A phenylalanine, set on a loop just after two consecutive arginines, was the most distinctive residue of this site on a bacterial phosphoesterase. The binder was a nanobody of 125 residues. Nothing here was measured in an experiment: the structures and the effects on binding are all computed predictions.

Target sequence: MRIGIISDTHGLLRPEAVERLAGVQHIIHAGDIGRPDVISELRRIAPVTAVRGNIDRDEWAAGYPQTELVKLGDRFFYVLHNIAELDLDPVAAGIDVVVSGHSHQPKIETVDGVVYLNPGSAGPRRFSLPIALATLDLGGKALRPCIVSLDSRSL

Starting nanobody: QVQLVESGGGSVQAGGSLRLSCAASGRDFSDYAMAWFRQAPGKERENVAVIEPYDGSAYYAESVKGRFTISRDNAKNTVYLQMNSLKPEDTAVYYCAAVGEYGEDYNLASEYDYWGQGTQVTVSS

Here is the predicted structure of the unmutated complex.
């Protein structure tokens, strides 16, 4: 099972992001969606788990929670937009992966057996900040997260 | 009518400081990304700072990072640029700009919907 992980679209779903998410079995959106069309288009690829970010304030966003716990395969994913608002201990809660956004900086870090994953921003370019998403493979014994750059010329 | 009006420009010696203001009217810009651009004589207009709506995340061109600070006061519908440690290379007309819900590249002037008339900043050695 391969999971697509995207964040901080800010109302822009790049064609490159759609291409790189082709064939995933589930998509996690870590907030700052920007427009409901982003989620509608992602749902044409795979089932979507999404949380609200700071900019998701209009009536359409009321249906998205601030945090979400989802089980994918045998793994538990905890999703929130801003990692600074994490109010539980993932190890004690049996969480395998914490997914966040907000900083627009792609990052993968394992601490005490928990994978902390920020896919970066897939939205508008902001100076030299990377434009990215992530994938995570659940098919093996180990989690295999990968940051996927969207900055590159055609791939 | 929608208006962005810059103020606070002037002449200063190298190493000095200036604070620019951009007063907006005719629309609430609290849900807009706001930016400062500058244009030196004979050069293209370039983005120097952007501030996001809502959480106030700020981003800077490498040439001004650590010296300039963009901020906003949504209650006053106003954006600021604090410019410290000014260099002669900072001499330019400075423009305030705004863009709504989406764009592909905040660096590009063509992405911005609203513009001020500009304020001159001159830094002498």
């Amino acid at each position: 099972m391969r999971i697509g992980i995207i964040s901080d679209t800010h109302g822009l779903l790049r064609p490159e992001a759609v291409e790189r998410l082709a064939g995933v079995q589930h998509i996690i959106h870590a907030g700052d969606i920007g427009r409901p069309d982003v989620i509608s288009e992602l749902r044409r690829i795979a089932p979507v788990t999404a949380v609200r970010g700071n900019i998701d304030r209009d009536e359409w966003a009321a249906g998205y929670p601030q945090t979400e716990l989802v089980k994918l395969g045998d793994r538990f994913f905890y999703v929130l937009h801003n990692i600074a608002e994490l109010d539980l201990d993932p190890v004690a809660a049996g969480i395998d992966v914490v997914v966040s956004g907000h900083s627009h900086q792609p990052k993968i870090e394992t601490v005490d057996g928990v994978v902390y994953l920020n896919p970066g921003s897939a939205g508008p370019r902001r100076f030299s900040l990377p434009i990215a998403l992530a994938t995570l493979d659940l098919g093996g014994k180990a989690l295999r997260p990968c940051i996927v750059s969207l900055d590159s010329r055609s791939l | 009518q929608v208006q962005l009006v810059e103020s606070g420009g002037g002449s200063v010696q190298a190493g000095g400081s200036l604070r620019l203001s951009c007063a907006a009217s005719g629309r609430d810009f609290s849900d807009y990304a706001m930016a400062w651009f500058r244009q030196a004589p004979g050069k293209e207009r370039e983005n120097v700072a952007v501030i996001e709506p809502y959480d106030g995340s700020a981003y800077y061109a490498e040439s001004v990072k650590g010296r300039f600070t963009i901020s906003r006061d949504n209650a006053k519908n106003t954006v600021y640029l604090q410019m410290n440690s000014l260099k002669p290379e900072d001499t330019a007309v400075y423009y305030c700009a705004a863009v709504g819900e989406y764009g592909e590249d905040y660096n590009l002037a063509s992405e911005y919907d609203y513009w001020g008339q500009g304020t001159q900043v001159t830094v002498s050695s």

Numbering runs sequentially along each chain and follows no antibody scheme. Target residues are labelled as such, and all others belong to the nanobody. At the outset, target F127 lay among framework N47 and A61, CDR2 V50 and Y59, and CDR3 N107. Each variant was built on the current lead, initially the starting nanobody, and compared with it.

## Variant 1: positions 104 and 107

E104->P with N107->D was expected to hurt binding severely. E104 had rested on target L12 and made backbone hydrogen bonds to target R14 and R125, while N107 had hydrogen-bonded to the backbone of target F127. Aspartate lacks asparagine's hydrogen-bond donor, a possible cause, but no reliable pose emerged to check this.

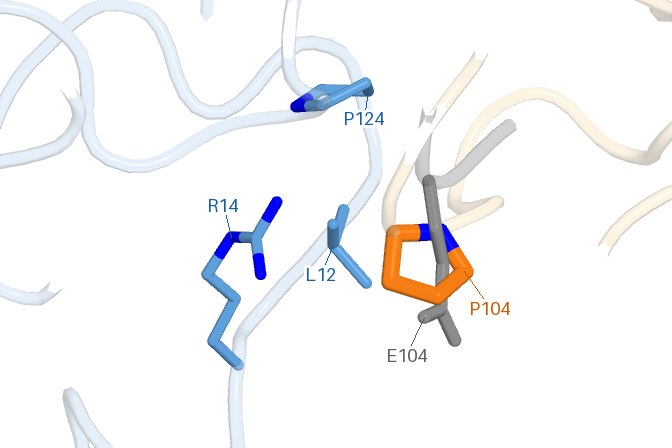
E104->P near target L12, R14 and P124, with the old side chain gray, the new one orange and target residues blue. Only one of the repeated predictions is pictured each time, with dashes for its possible hydrogen bonds; the text follows the consensus of the predictions, so the two can differ.

## Variant 2: three tyrosines

Together, Y54->N, Y59->R and Y106->F were expected to hurt. Y54 had covered target I55 and R57, Y106 had lain against target P124 and R126, and Y59 had touched target R126, F127 and L129 while hydrogen-bonding to target H104. The new placement was uncertain, though lost aromatic surface or a positive charge beside target R126 could have contributed.

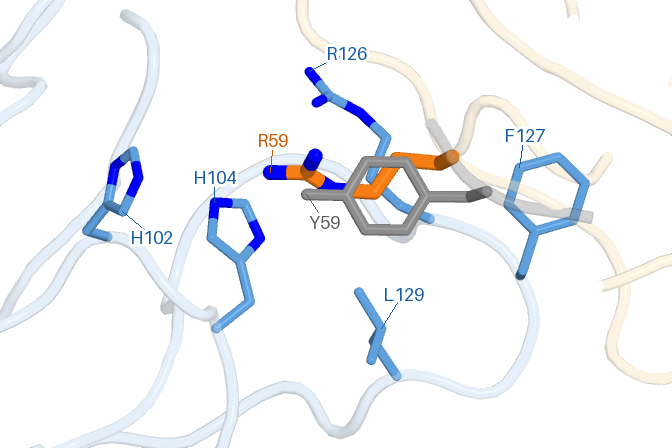
Y59->R among target H102, H104, R126, F127 and L129.

## Variant 3: within CDR2

The substitutions E52->V, Y54->T and Y59->E were expected to hurt greatly. Valine could not reproduce the salt bridge from E52 to target R126, and glutamate seemed a poor partner for the nonpolar target F127 and L129. Without a dependable model of the complex, both explanations remained inferences.

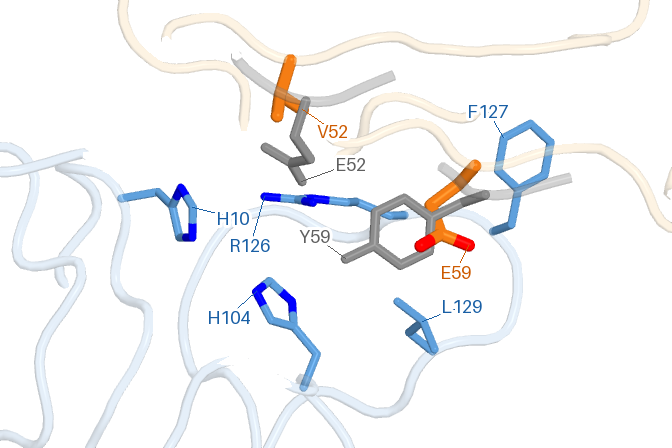
Y59->E and E52->V with target H10, H104, R126, F127 and L129.

## Variant 4: positions 59, 105 and 107

Combining Y59->F, D105->K and N107->F was expected to hurt badly. The phenylalanines removed the groups that had hydrogen-bonded to target H104 and F127, and lysine reversed the charge of a residue lying against target R125. No convincing pose was found, and the three effects could not be separated.

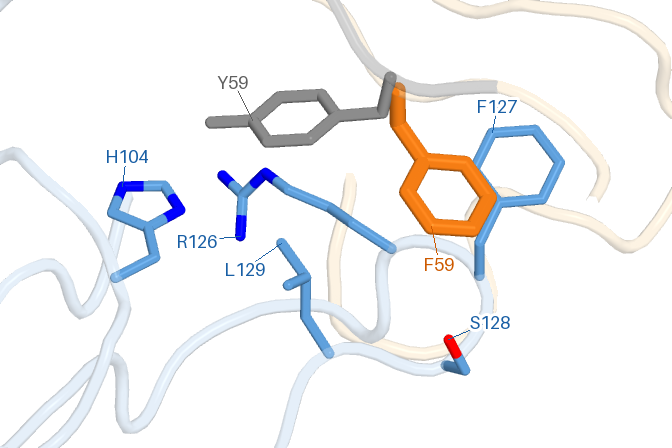
Y59->F, laid onto the earlier design's pose, near target H104, R126, F127 and L129.

## Variant 5: positions 52 and 106

E52->K and Y106->W were expected to hurt by a wide margin. Both original residues had contacted target R126. Lysine probably turned attraction into repulsion, and tryptophan may have crowded the target loop, but the variant could not be placed with confidence.

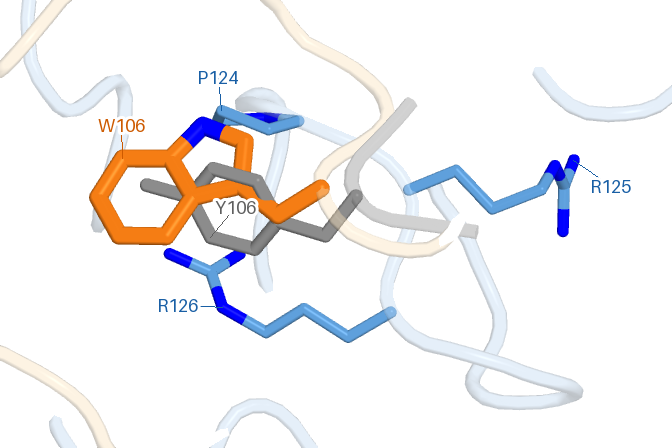
Y106->W, superimposed on the earlier design's pose, beside target P124, R125 and R126.

## Variant 6: positions 28 and 101

D28->G with E101->P was expected to help, and this variant became the current lead. Position 28 in CDR1 made no lasting target contact before or after, and proline gave up the faint touch of E101 on target H10. The contacts did not explain the gain, although proline may have restrained CDR3 in a useful shape.

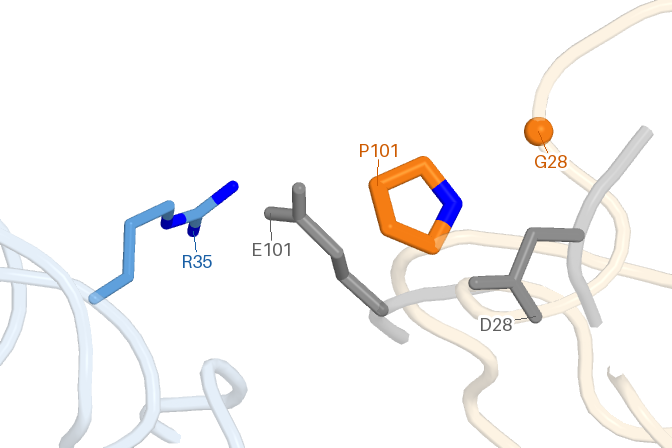
E101->P and D28->G, with target R35.

## Variant 7: one position in each CDR

Together, S30->E, Y54->I and G103->A were expected to help, and all three were carried forward. Isoleucine kept the packing on target I55 and R57, suggesting that this patch could accept nonpolar bulk without a ring. Position 30 stayed out of steady contact, and alanine, like glycine, only grazed target L12 and P124. No single substitution could be credited.

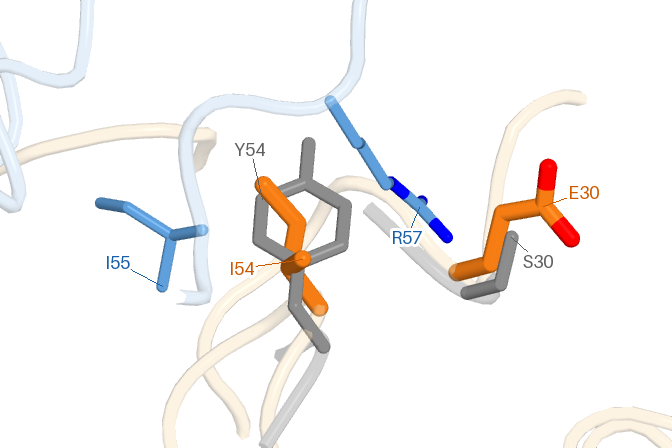
Y54->I and S30->E, with target I55 and R57.

## Variant 8: positions 52, 103 and 107

The set E52->T, A103->M and N107->W was expected to hurt severely. In the current lead, E52 both paired with target R126 and hydrogen-bonded to target H10, roles for which threonine was short and uncharged. Methionine added bulk near target L12 and P124, and tryptophan replaced the amide that had held the backbone of target F127. Any of these might explain why no trustworthy pose appeared.

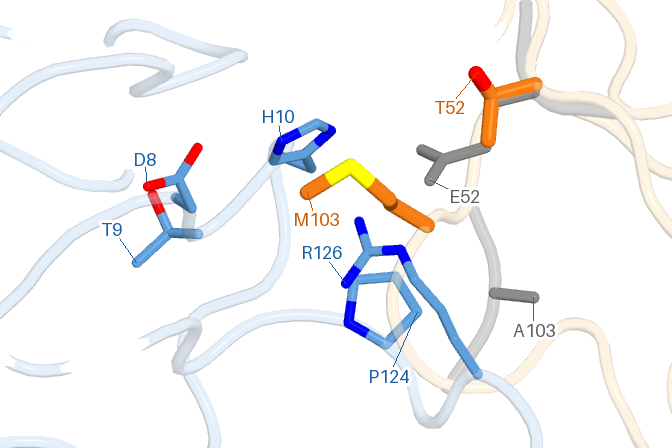
E52->T and A103->M, laid onto the earlier design's pose, near target H10, P124 and R126.

## Variant 9: positions 33, 104 and 109

A33->V, E104->P and A109->P were expected to help, and the current lead took on all three. Positions 33 and 109 had no steady target contact in either form. P104 preserved the backbone hydrogen bonds to target R14 and R125, although its position lost contact with target L12 and Y59 lost its bond to target H104.

The gain thus came without new contacts, perhaps from a stiffer loop. Since E104->P was tolerated here, N107->D became the likelier culprit in variant 1, though the surrounding sequence had changed.

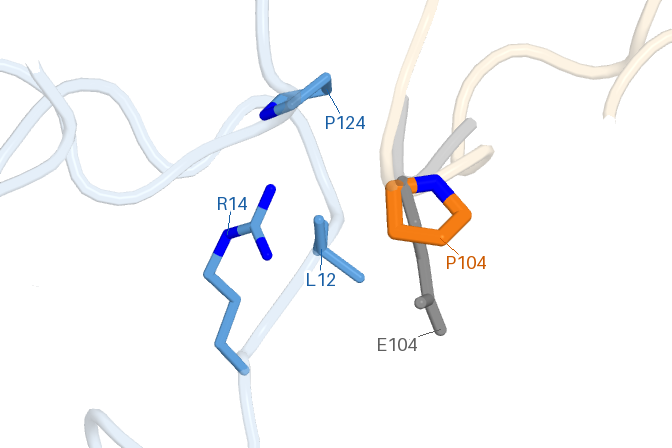
E104->P beside target L12, R14 and P124.

## Variant 10: within CDR3

Making Y102->T, D105->Y and Y106->F at once was expected to hurt greatly. Y102 had leaned on target G11 and R35, D105 on target R125, and Y106 on target P124 and R126. The variant lacked a credible pose, leaving open whether the ring at 102, the charge at 105 or the hydroxyl at 106 was missed most.

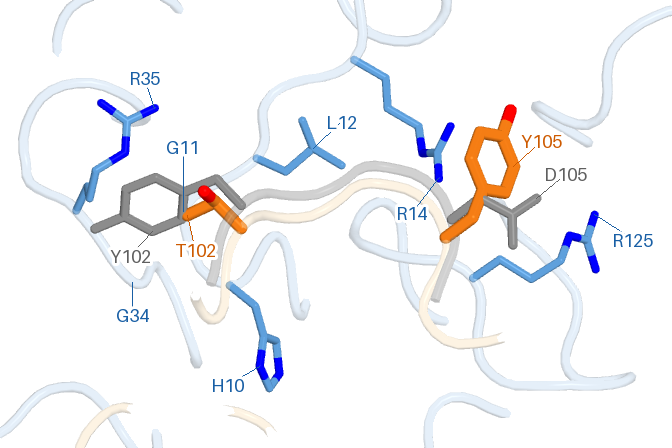
Y102->T and D105->Y near target G11, L12, R14, R35 and R125.

## Variant 11: positions 50, 102 and 104

V50->T, Y102->H and P104->S were expected to make little difference, so the current lead stayed. Threonine loosened the contact with target F127, and histidine only brushed target L12 and R35. Serine kept both backbone bonds and regained packing on target L12, which may have offset those losses.

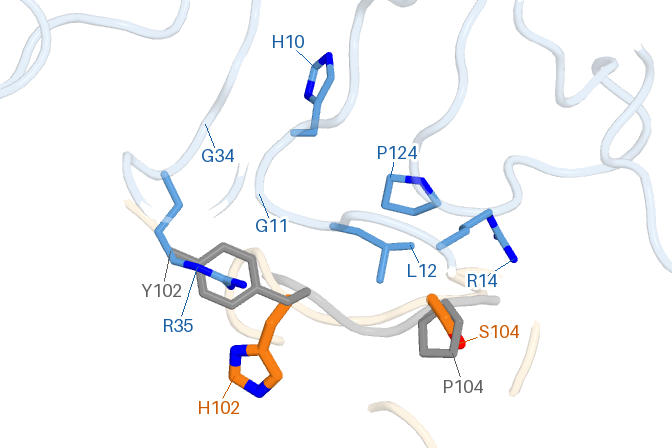
P104->S and Y102->H with target G11, L12, R14, R35 and P124.

## Variant 12: positions 104 and 105

The pair P104->V and D105->E was expected to hurt badly. Yet valine kept the backbone bonds and reached target L12, and the longer glutamate gained salt bridges to target R14 and R125. Elsewhere, D55 lost its hydrogen bond to target N54. That might reflect a shift of the nanobody, but the contacts did not account for so large a penalty.

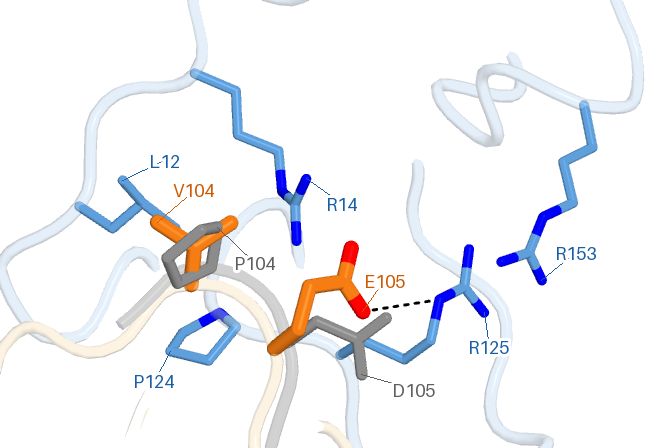
P104->V and D105->E near target L12, R14, P124, R125 and R153.

## Variant 13: positions 102 and 104

Y102->G with P104->D was expected to hurt severely. Aspartate retained the backbone bonds to target R14 and R125, whereas glycine lost the packing on target G11 and R35 and scarcely reached target L12. The missing ring and a more flexible loop were plausible causes.

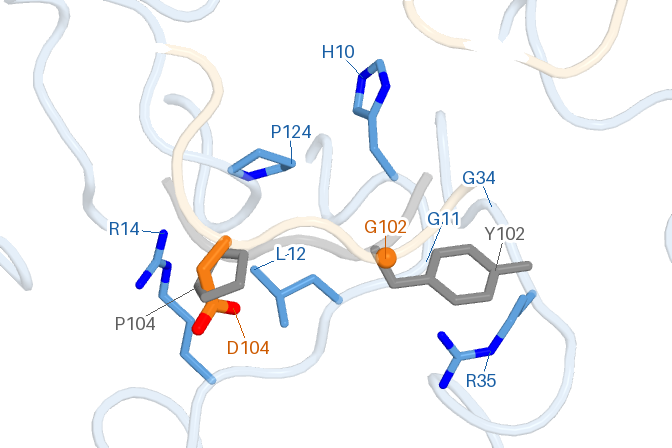
P104->D and Y102->G beside target G11, L12, R14, R35 and P124.

## Variant 14: two glycines

G56->Y and G100->R were expected to help, and both entered the current lead. Neither position held a steady contact with the target before or after, so the interface offered no explanation. Replacing glycine narrows a backbone's choices, which may have steadied CDR2 or CDR3.

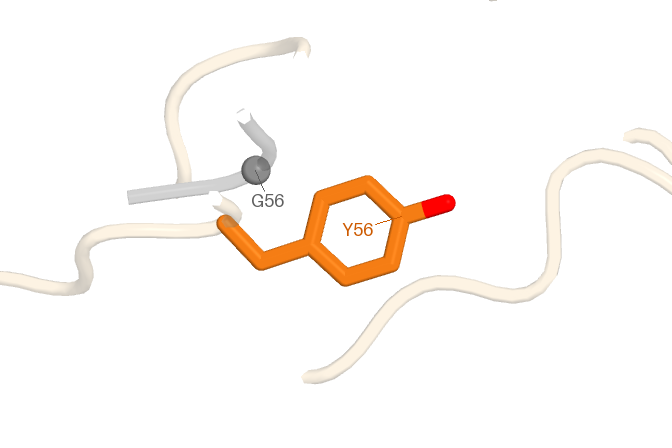
G56->Y, with no target residue close enough to be drawn.

## Variant 15: positions 102 and 106

Y102->S together with Y106->R was expected to hurt. Serine only skimmed target H10, G11, L12 and R35, where tyrosine had packed against the last three. Arginine kept the backbone bond to target R125 and lay along that loop, but brought its positive charge close to target R126. E52 also lost its bond to target H10. Thinner packing and repulsion may both have played a part.

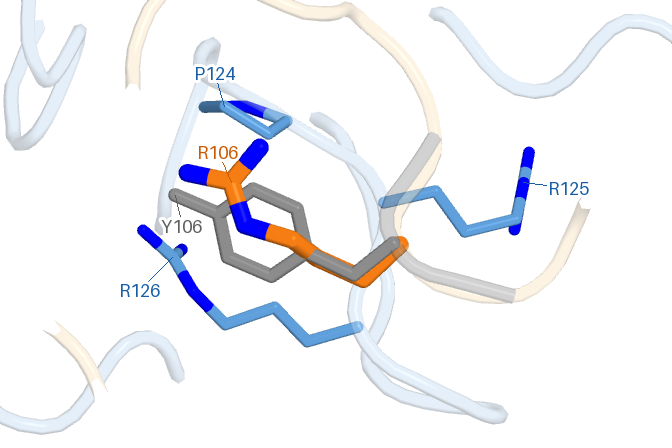
Y106->R alongside target P124, R125 and R126.

## The resulting nanobody

Variant 14 was the best design overall. Its accumulated substitutions, D28->G, S30->E, A33->V, Y54->I, G56->Y, G100->R, E101->P, G103->A, E104->P and A109->P, were expected to help greatly relative to the start, and its interface was predicted with confidence.

Final nanobody: QVQLVESGGGSVQAGGSLRLSCAASGRGFEDYVMAWFRQAPGKERENVAVIEPIDYSAYYAESVKGRFTISRDNAKNTVYLQMNSLKPEDTAVYYCAAVRPYAPDYNLPSEYDYWGQGTQVTVSS

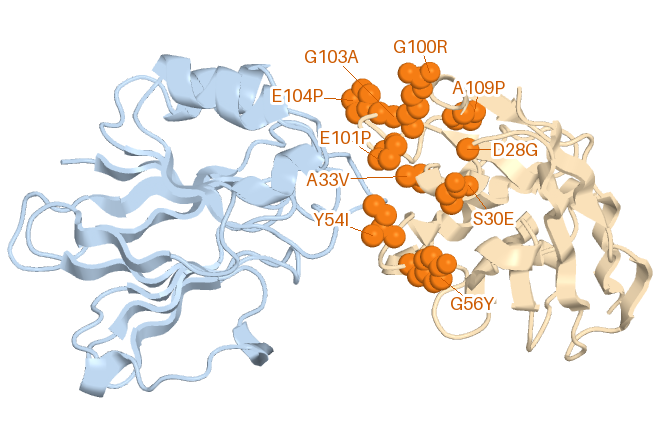
The whole final complex, with the target pale blue, the nanobody pale orange and side chains that differ from the start as orange spheres.

Because no substitution was tried alone, the preferences at single positions remained inferences. The predictions favored surrounding target F127 with N47, V50, Y59, A61 and N107, keeping tyrosine at 59 and an amide at 107. For the target's adjacent arginines, they favored glutamate at 52 and tyrosine at 106 against target R126, and the short aspartate at 105 against target R125. Backbone hydrogen bonds from 104 and 106 secured CDR3, with proline acceptable at 104. A ring at 102, preferably tyrosine, covered target G11, L12 and R35, while isoleucine at 54 met target I55 and R57, and D55 bonded to target N54.

The predictions disfavored variants that removed the acid at 52, replaced Y59, D105, Y106 or N107, put a small residue at 102, or brought positive charge near target R125 and R126. They favored keeping that core and changing its margins, often with substitutions likely to restrain the loops.